# Minibinder design against a DUF2147 domain-containing protein

The target is a DUF2147 domain-containing protein from Candidatus Yanofskybacteria.

Target sequence: MKKEYFLKCWVGPGMFPDERSICFKDKDGNDISGFVWAGAVDEENGLVRVDICNETLDVFLVTNGGWELFMSRRVWVPKDAIVIKNKEK

Starting binder sequence: GYREVAEKVRLLADAAGRQDKPKAVSYFSSEEDAKDFAREFVEVVSARVRGDSPMARRLREYLKILGEQADSYTAEELIPRFVALFHMFLAIQ

Backbone model:
């Protein structure tokens, strides 16, 4: 059973058809936004697929491949901003 | 100028971060006001992009596209573009 992690976010249009913009708050309430691949985004539910790089008791350190390509960022977010889904093979 | 642009984009980003769509009437007095802001945004941000990294080149390309196409967007369509491009700009500073 493989888990997938999604970050709750606002979703808007990108500059290209295969992009979307996202915006969310980090652990300190700062606004973070950027462009991500449209395939990583669930627009209907306001979610973006992320990888978990680290965690503490209260927060996850997350990234998305698009952030690494465009922004080179890993961001700490509250654990309650993350939705976990079980992926079936 | 730049400080006024950055301040306004921060307000737009805060509204977007609450998972509410920012309403154009709350931030711009008209569609023309939003398009004037777009032209100023492109001008002042482009002037501050430094270097020739792949991300800096991509940001310049995006800013050029915004400048050319701003008149074809509504204010509500422009708002998420301002937010995303400004954050991309900050990431390379």
């Amino acid at each position: 059973m493989k888990k997938e992690y999604f970050l709750k976010c606002w979703v808007g249009p990108g500059m290209f058809p295969d992009e979307r913009s996202i915006c969310f708050k980090d652990k300190d309430g700062n606004d973070i936004s950027g462009f991500v691949w449209a395939g990583a985004v669930d627009e209907e539910n306001g979610l973006v697929r992320v990888d978990i790089c680290n965690e503490t008791l209260d927060v996850f350190l997350v990234t998305n491949g698009g952030w690494e390509l465009f922004m080179s960022r890993r961001v700490w977010v509250p654990k309650d901003a993350i939705v976990i889904k079980n992926k079936e093979k | 100028g730049y400080r006024e642009v950055a301040e306004k984009v921060r307000l737009l980003a805060d509204a977007a971060g609450r998972q509410d769509k920012p309403k154009a009437v709350s931030y711009f007095s008209s569609e023309e006001d939003a398009k004037d802001f777009a032209r100023e945004f492109v001008e002042v941000v482009s002037a501050r992009v430094r270097g020739d990294s792949p991300m800096a080149r991509r940001l310049r390309e995006y800013l050029k596209i915004l400048g050319e196409q701003a008149d074809s967007y509504t204010a509500e369509e422009l708002i998420p573009r301002f937010v995303a491009l400004f954050h991309m700009f900050l990431a390379i500073q």

All structures and binding effects described here are inferred by computation, not observed in experiments.

## 1. H87M

The binder's H87, in helix 5, lies against target strand residues D31, I32 and S33 and hydrogen-bonds to the backbone of D31 and S33. Replacing it with methionine is predicted to strengthen binding, and this variant becomes the baseline.

M87 rests on S33 without those hydrogen bonds. Elsewhere, binder R18 meets target K25 and binder M88 meets target F70, while contacts with target M71 disappear. A flexible, nonpolar side chain may sit more easily against this strand, although the gain could also come from the shifts around it.

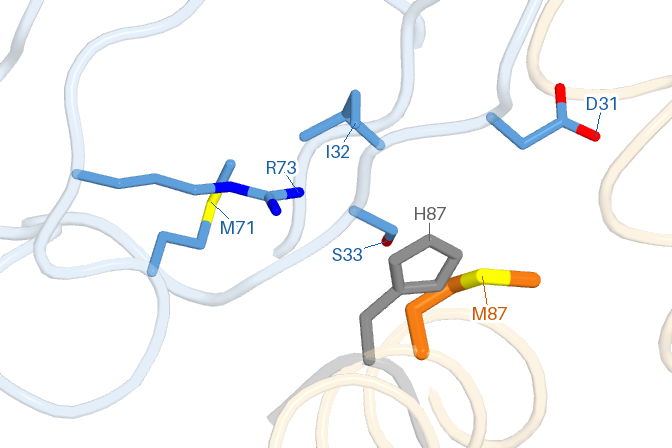
H87M near target D31, I32 and S33, with the old side chain in gray, the new one in orange and target residues in blue. The close-ups each come from a single predicted structure, whose polar contacts are dashed; a bond that most other predictions lack is treated as absent in the text.

## 2. R81V/F82M

Both positions are in binder helix 5. R81 covers target P13 and M15 and hydrogen-bonds to the G14 backbone, while F82 has no lasting contact with the target. The pair is computed to be strongly favorable and is carried forward.

V81 keeps the P13 and M15 contacts without the hydrogen bond, and M82 stays off the interface. Binder R58 gains a salt bridge to target E68, and binder Y73 settles onto target P13. A compact hydrophobic residue plausibly suits this nonpolar loop, but M82 could contribute from within the binder, so neither substitution can take the credit alone.

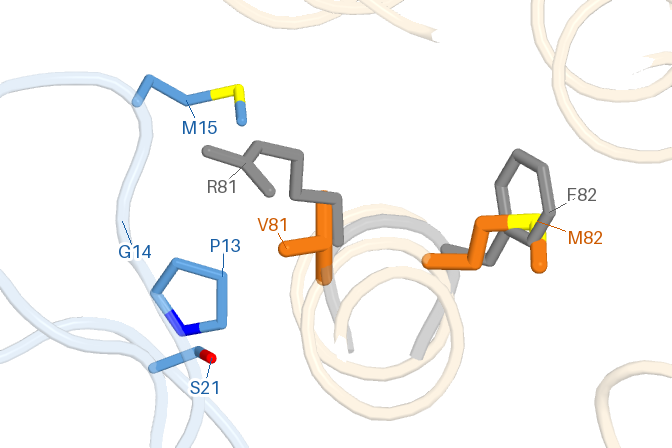
R81V/F82M, shown with target P13, G14, M15 and S21.

## 3. Y73T

Y73, in the binder loop before helix 5, rests on target P13 and hydrogen-bonds to the G14 backbone. Threonine here is predicted to weaken binding sharply, so the baseline stands.

The variant yields no reliable model of the complex, leaving no new contacts to examine. One possibility is that threonine is too short to cover P13 from this loop.

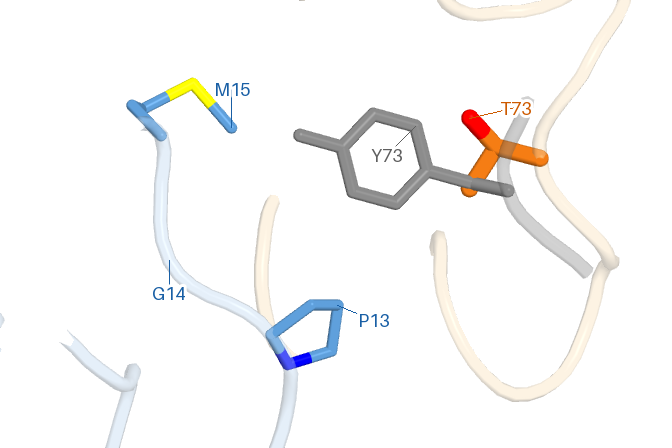
Y73T beside target P13, G14 and M15.

## 4. G17S/V83A

G17 in binder helix 1 only grazes target C23, F24 and K25, and V83 in helix 5 sits against target C23. Together the substitutions are computed to be unfavorable, and they are dropped.

S17 hydrogen-bonds to the F24 backbone and contacts F24, K25 and D31, but A83 makes only glancing contact with C23 and S33. Binder V81 also loses target M15, and binder A84 loses its backbone hydrogen bond to S33. Either crowding at position 17 or thinner packing at 83 could be responsible.

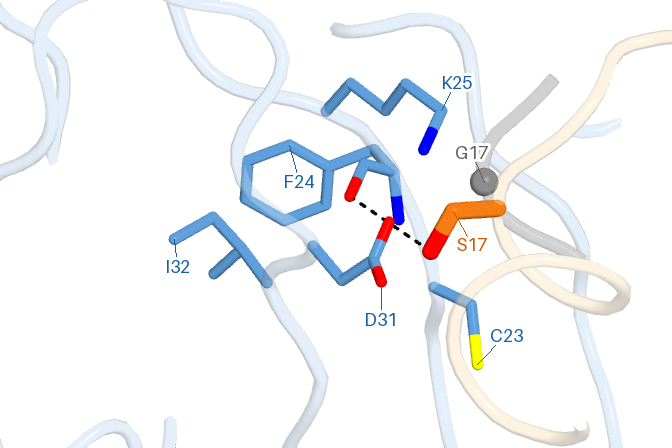
G17S with target C23, F24, K25, D31 and I32.

## 5. I65V/A91V

The binder's I65, in helix 4, contacts target M15 and F16, while A91 in helix 5 touches target F70. This variant is predicted to weaken binding and is not kept.

V65 holds M15 but no longer reaches F16. V91 contacts both F70 and M71, while binder M88 comes away from target F35. Hydrophobic packing is lost in two places, and this variant alone cannot show which loss matters.

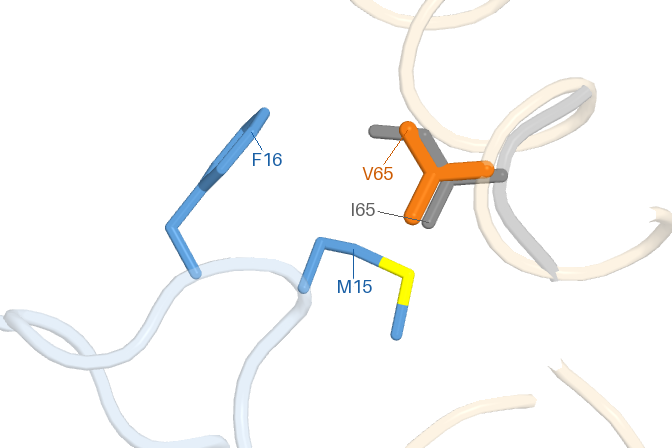
I65V next to target M15 and F16.

## 6. I65V

The same shortening of binder I65, which lies on target M15 and F16, is now made alone. Predicted binding is essentially unchanged, and the baseline retains isoleucine.

V65 again touches only M15, so its contact with F16 appears dispensable. The preceding setback therefore probably arises from A91V or from the combination.

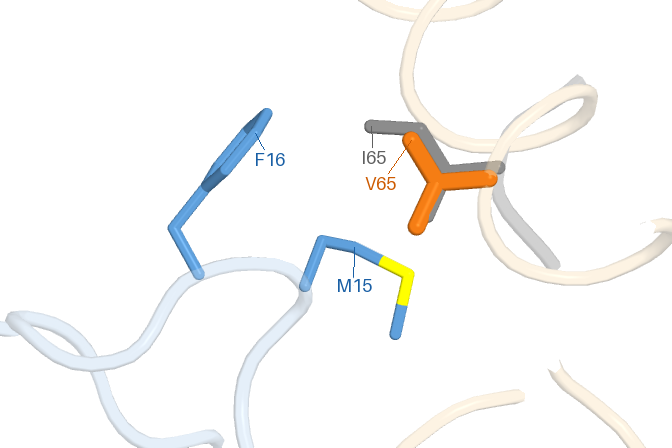
The single substitution I65V with target M15 and F16.

## 7. L66F/E77P

L66 in binder helix 4 brushes target M15, and E77 near the start of helix 5 lies against target P13. The computed effect is strongly unfavorable, and both substitutions are discarded.

F66 packs more fully on M15 and P77 still touches P13, while binder Y73 loses its hydrogen bond to target G14. These modest changes hardly account for so large an effect. Proline may disturb the helix, or the phenyl ring may crowd its neighbors, but the two are not tested separately.

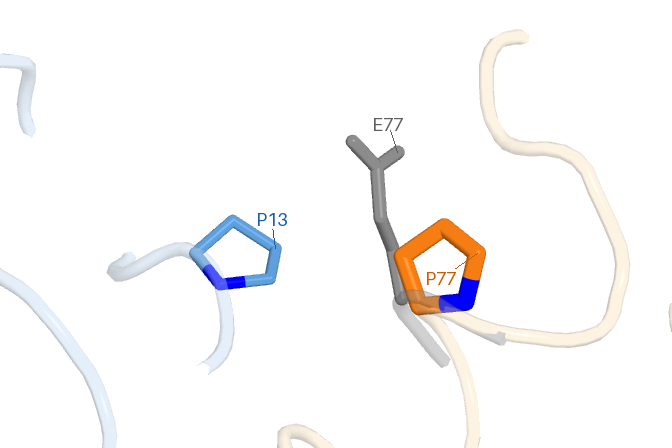
E77P beside target P13.

## 8. Y62V

From binder helix 4, Y62 stretches across target M15, F16, E19 and F35 and hydrogen-bonds to E19. Valine is predicted to weaken binding greatly, leaving the baseline as it is.

V62 retains M15 and F16 but reaches neither E19 nor F35. The site seems to need a side chain long enough to cross the hydrophobic patch and present a polar tip to the glutamate.

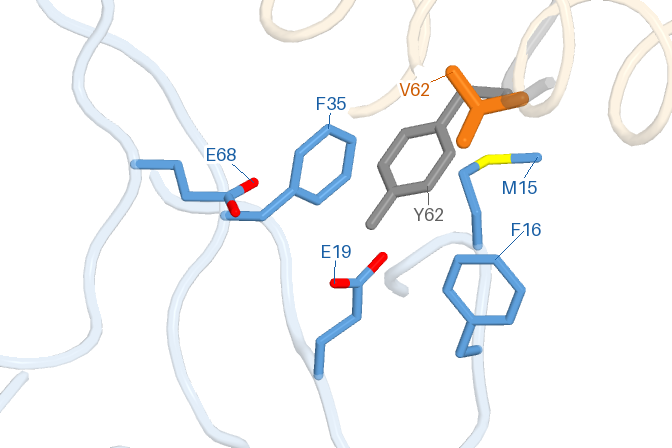
Y62V with target M15, F16, E19, F35 and E68.

## 9. Y62R

Arginine now replaces binder Y62, with its hydrogen bond to target E19 and its packing on M15, F16 and F35. This substitution is computed to be unfavorable and is set aside.

R62 lies on M15 and F35 and forms salt bridges to target E19 and E68, but it gives up F16, and binder V83 loses target C23. Length and complementary charge are evidently not enough. The broad guanidinium group may fit only by shifting the binder.

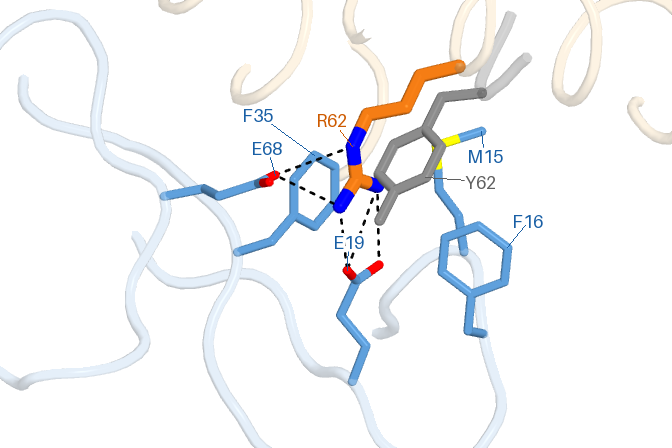
Y62R among target M15, F16, E19, F35 and E68.

## 10. Y62K

Lysine is placed at the same binder position, where Y62 links target E19 with the patch of M15, F16 and F35. The change is predicted to strengthen binding, and K62 enters the baseline.

Its aliphatic stem runs over M15 and F35, and its amine forms a salt bridge with E19. It too gives up F16, and binder M88 loses F35, but the contact between binder V83 and target C23 survives. Lysine probably supplies the reach that valine lacks, with a smaller charged head that is easier to accommodate than arginine's.

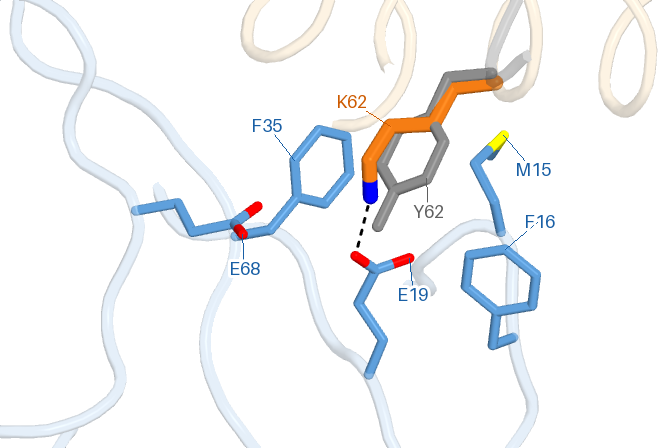
Y62K alongside target M15, F16, E19, F35 and E68.

## 11. A91E

A91, near the binder's C-terminus, touches target F70. Glutamate is computed to be roughly neutral and is not adopted.

E91 trades that contact for a salt bridge to target R73, and binder K62 gains one to target E68. Salt bridges at an exposed edge often barely repay the cost of displacing water, which may explain the lack of benefit.

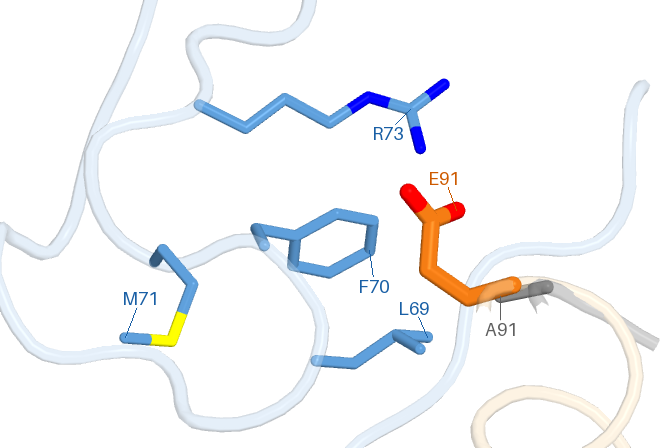
A91E near target L69, F70, M71 and R73.

## 12. P22L

P22 in binder helix 2 rests against target W10. With leucine in its place, the computed effect is favorable, and the variant becomes the baseline.

L22 itself makes no persistent target contact. Instead, binder A16 gains target W10, binder Q19 gains target C9, and binder R18 regains target K25. Removing proline may let this part of the binder settle closer to the target's strands. The gain comes despite binder Y73 losing its hydrogen bond to G14 and binder A91 leaving F70, which suggests that neither interaction is essential.

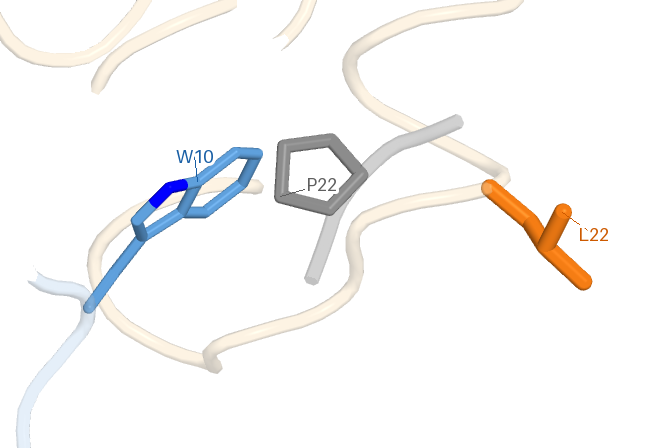
P22L with target W10.

## 13. V81H

The binder's V81 sits on target P13 and M15. Histidine is predicted to weaken binding, so valine stays.

H81 contacts G14 and M15 but leaves P13. In binder helix 4, R58 and E61 both lose target F16, and R58 also loses a salt bridge to target E19. The larger, more polar ring may displace the binder from this loop, consistent with a preference for a compact nonpolar residue.

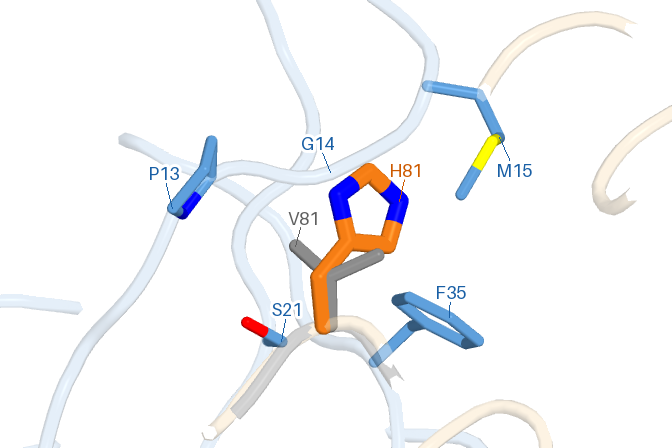
V81H with target P13, G14, M15, S21 and F35.

## 14. Y73R

In the current baseline, binder Y73 contacts only target P13. Arginine leaves predicted binding about where it was, and tyrosine is retained.

The new side chain also lies on P13. Binder A91 regains target F70, while binder R58 loses F16 and E19 and binder K62 loses its salt bridge to E68. Set beside the threonine variant, this suggests that position 73 needs length more than aromaticity.

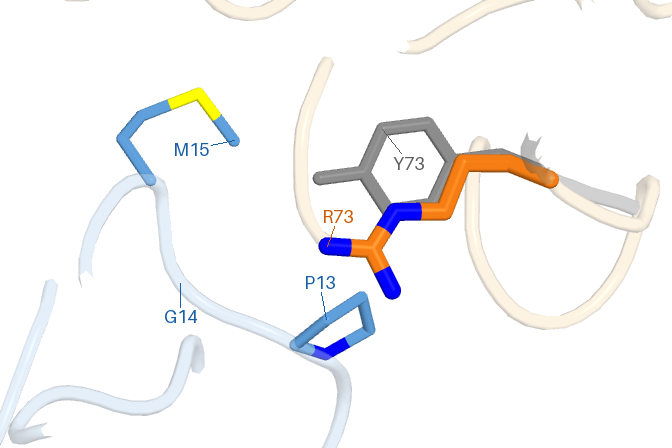
Y73R on the binder, beside target P13, G14 and M15.

## 15. G17Y/E76S

Binder G17 skims target C23, F24, K25 and D31, and E76 in binder helix 5 lies against target W10. A large weakening of binding is predicted for this pair, and it is rejected.

Y17 spreads over those target residues as well as I32 and S33, with a hydrogen bond to S33, while S76 scarcely reaches W10. Binder A13 loses target D31, and binder D14 loses its salt bridge to target K25, though it also escapes the like charge of D31. Tyrosine may wedge helix 1 away from the target, but reduced cover over W10 is also a plausible cause.

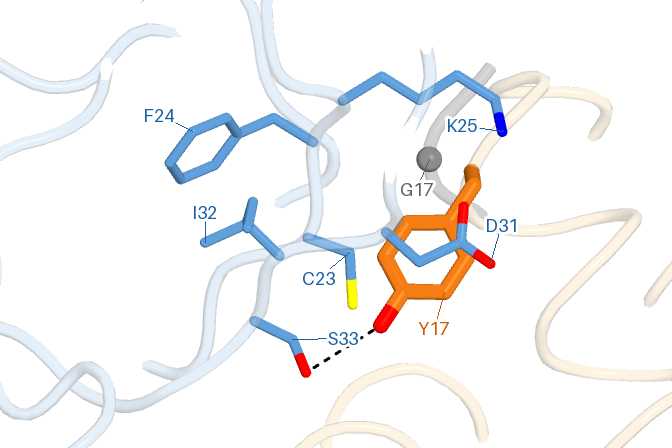
G17Y with target C23, F24, K25, D31, I32 and S33.

## 16. V83I

V83 in binder helix 5 packs against target C23. Isoleucine makes no appreciable difference to predicted binding, and the baseline is unchanged.

I83 keeps C23 and extends to target S33, and binder K62 picks up target F16. Meanwhile, binder Q19 loses a hydrogen bond to the C23 backbone, so the gains and the loss may cancel.

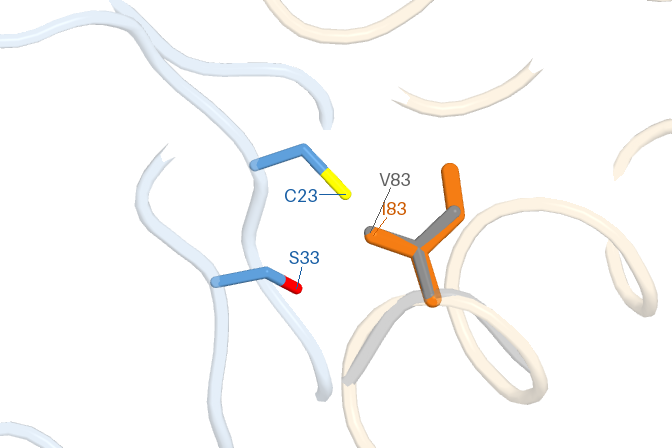
V83I next to target C23 and S33.

## The final design

The best design is variant 12, which carries P22L/Y62K/R81V/F82M/H87M. It is predicted to bind much more strongly than the starting design, and its interface is modelled with confidence.

Final binder sequence: GYREVAEKVRLLADAAGRQDKLKAVSYFSSEEDAKDFAREFVEVVSARVRGDSPMARRLREKLKILGEQADSYTAEELIPVMVALFMMFLAIQ

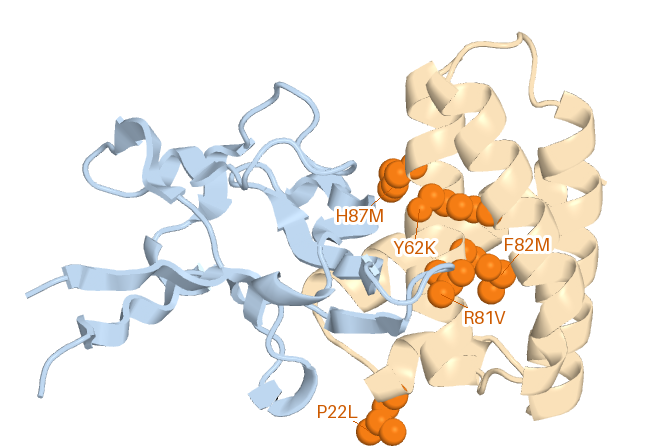
The final complex, with the target in pale blue, the binder in pale orange and side chains that differ from the start as orange spheres.

## What the predictions favor

The predictions favor nonpolar cover over the target's P13–F16 loop and F35, with positive charge reaching E19 and E68. Binder position 62 joins these features and does best as lysine, supported by R58; valine and arginine both fare worse than the original tyrosine. Position 81 favors valine over histidine, position 73 appears to need a long side chain on P13, and position 65 accepts isoleucine or valine.

Along the target's strands, binder A16, Q19, K21, A24, E76, I79 and P80 surround W10, while binder A84 and L85 cover F35. Valine or isoleucine at binder position 83 suits target C23, and methionine is preferred to histidine at 87, against D31 and S33. Leucine in place of proline at 22 appears to help indirectly.

Avoid shortening binder residues 62 or 73. Treat enlarging G17, trimming V83 or E76, and introducing F66, P77 or V91 with caution, since each appears only in a pair computed to be unfavorable. Extra hydrogen bonds and salt bridges do not reliably improve predicted binding here, and they seem least useful when they cost packing elsewhere.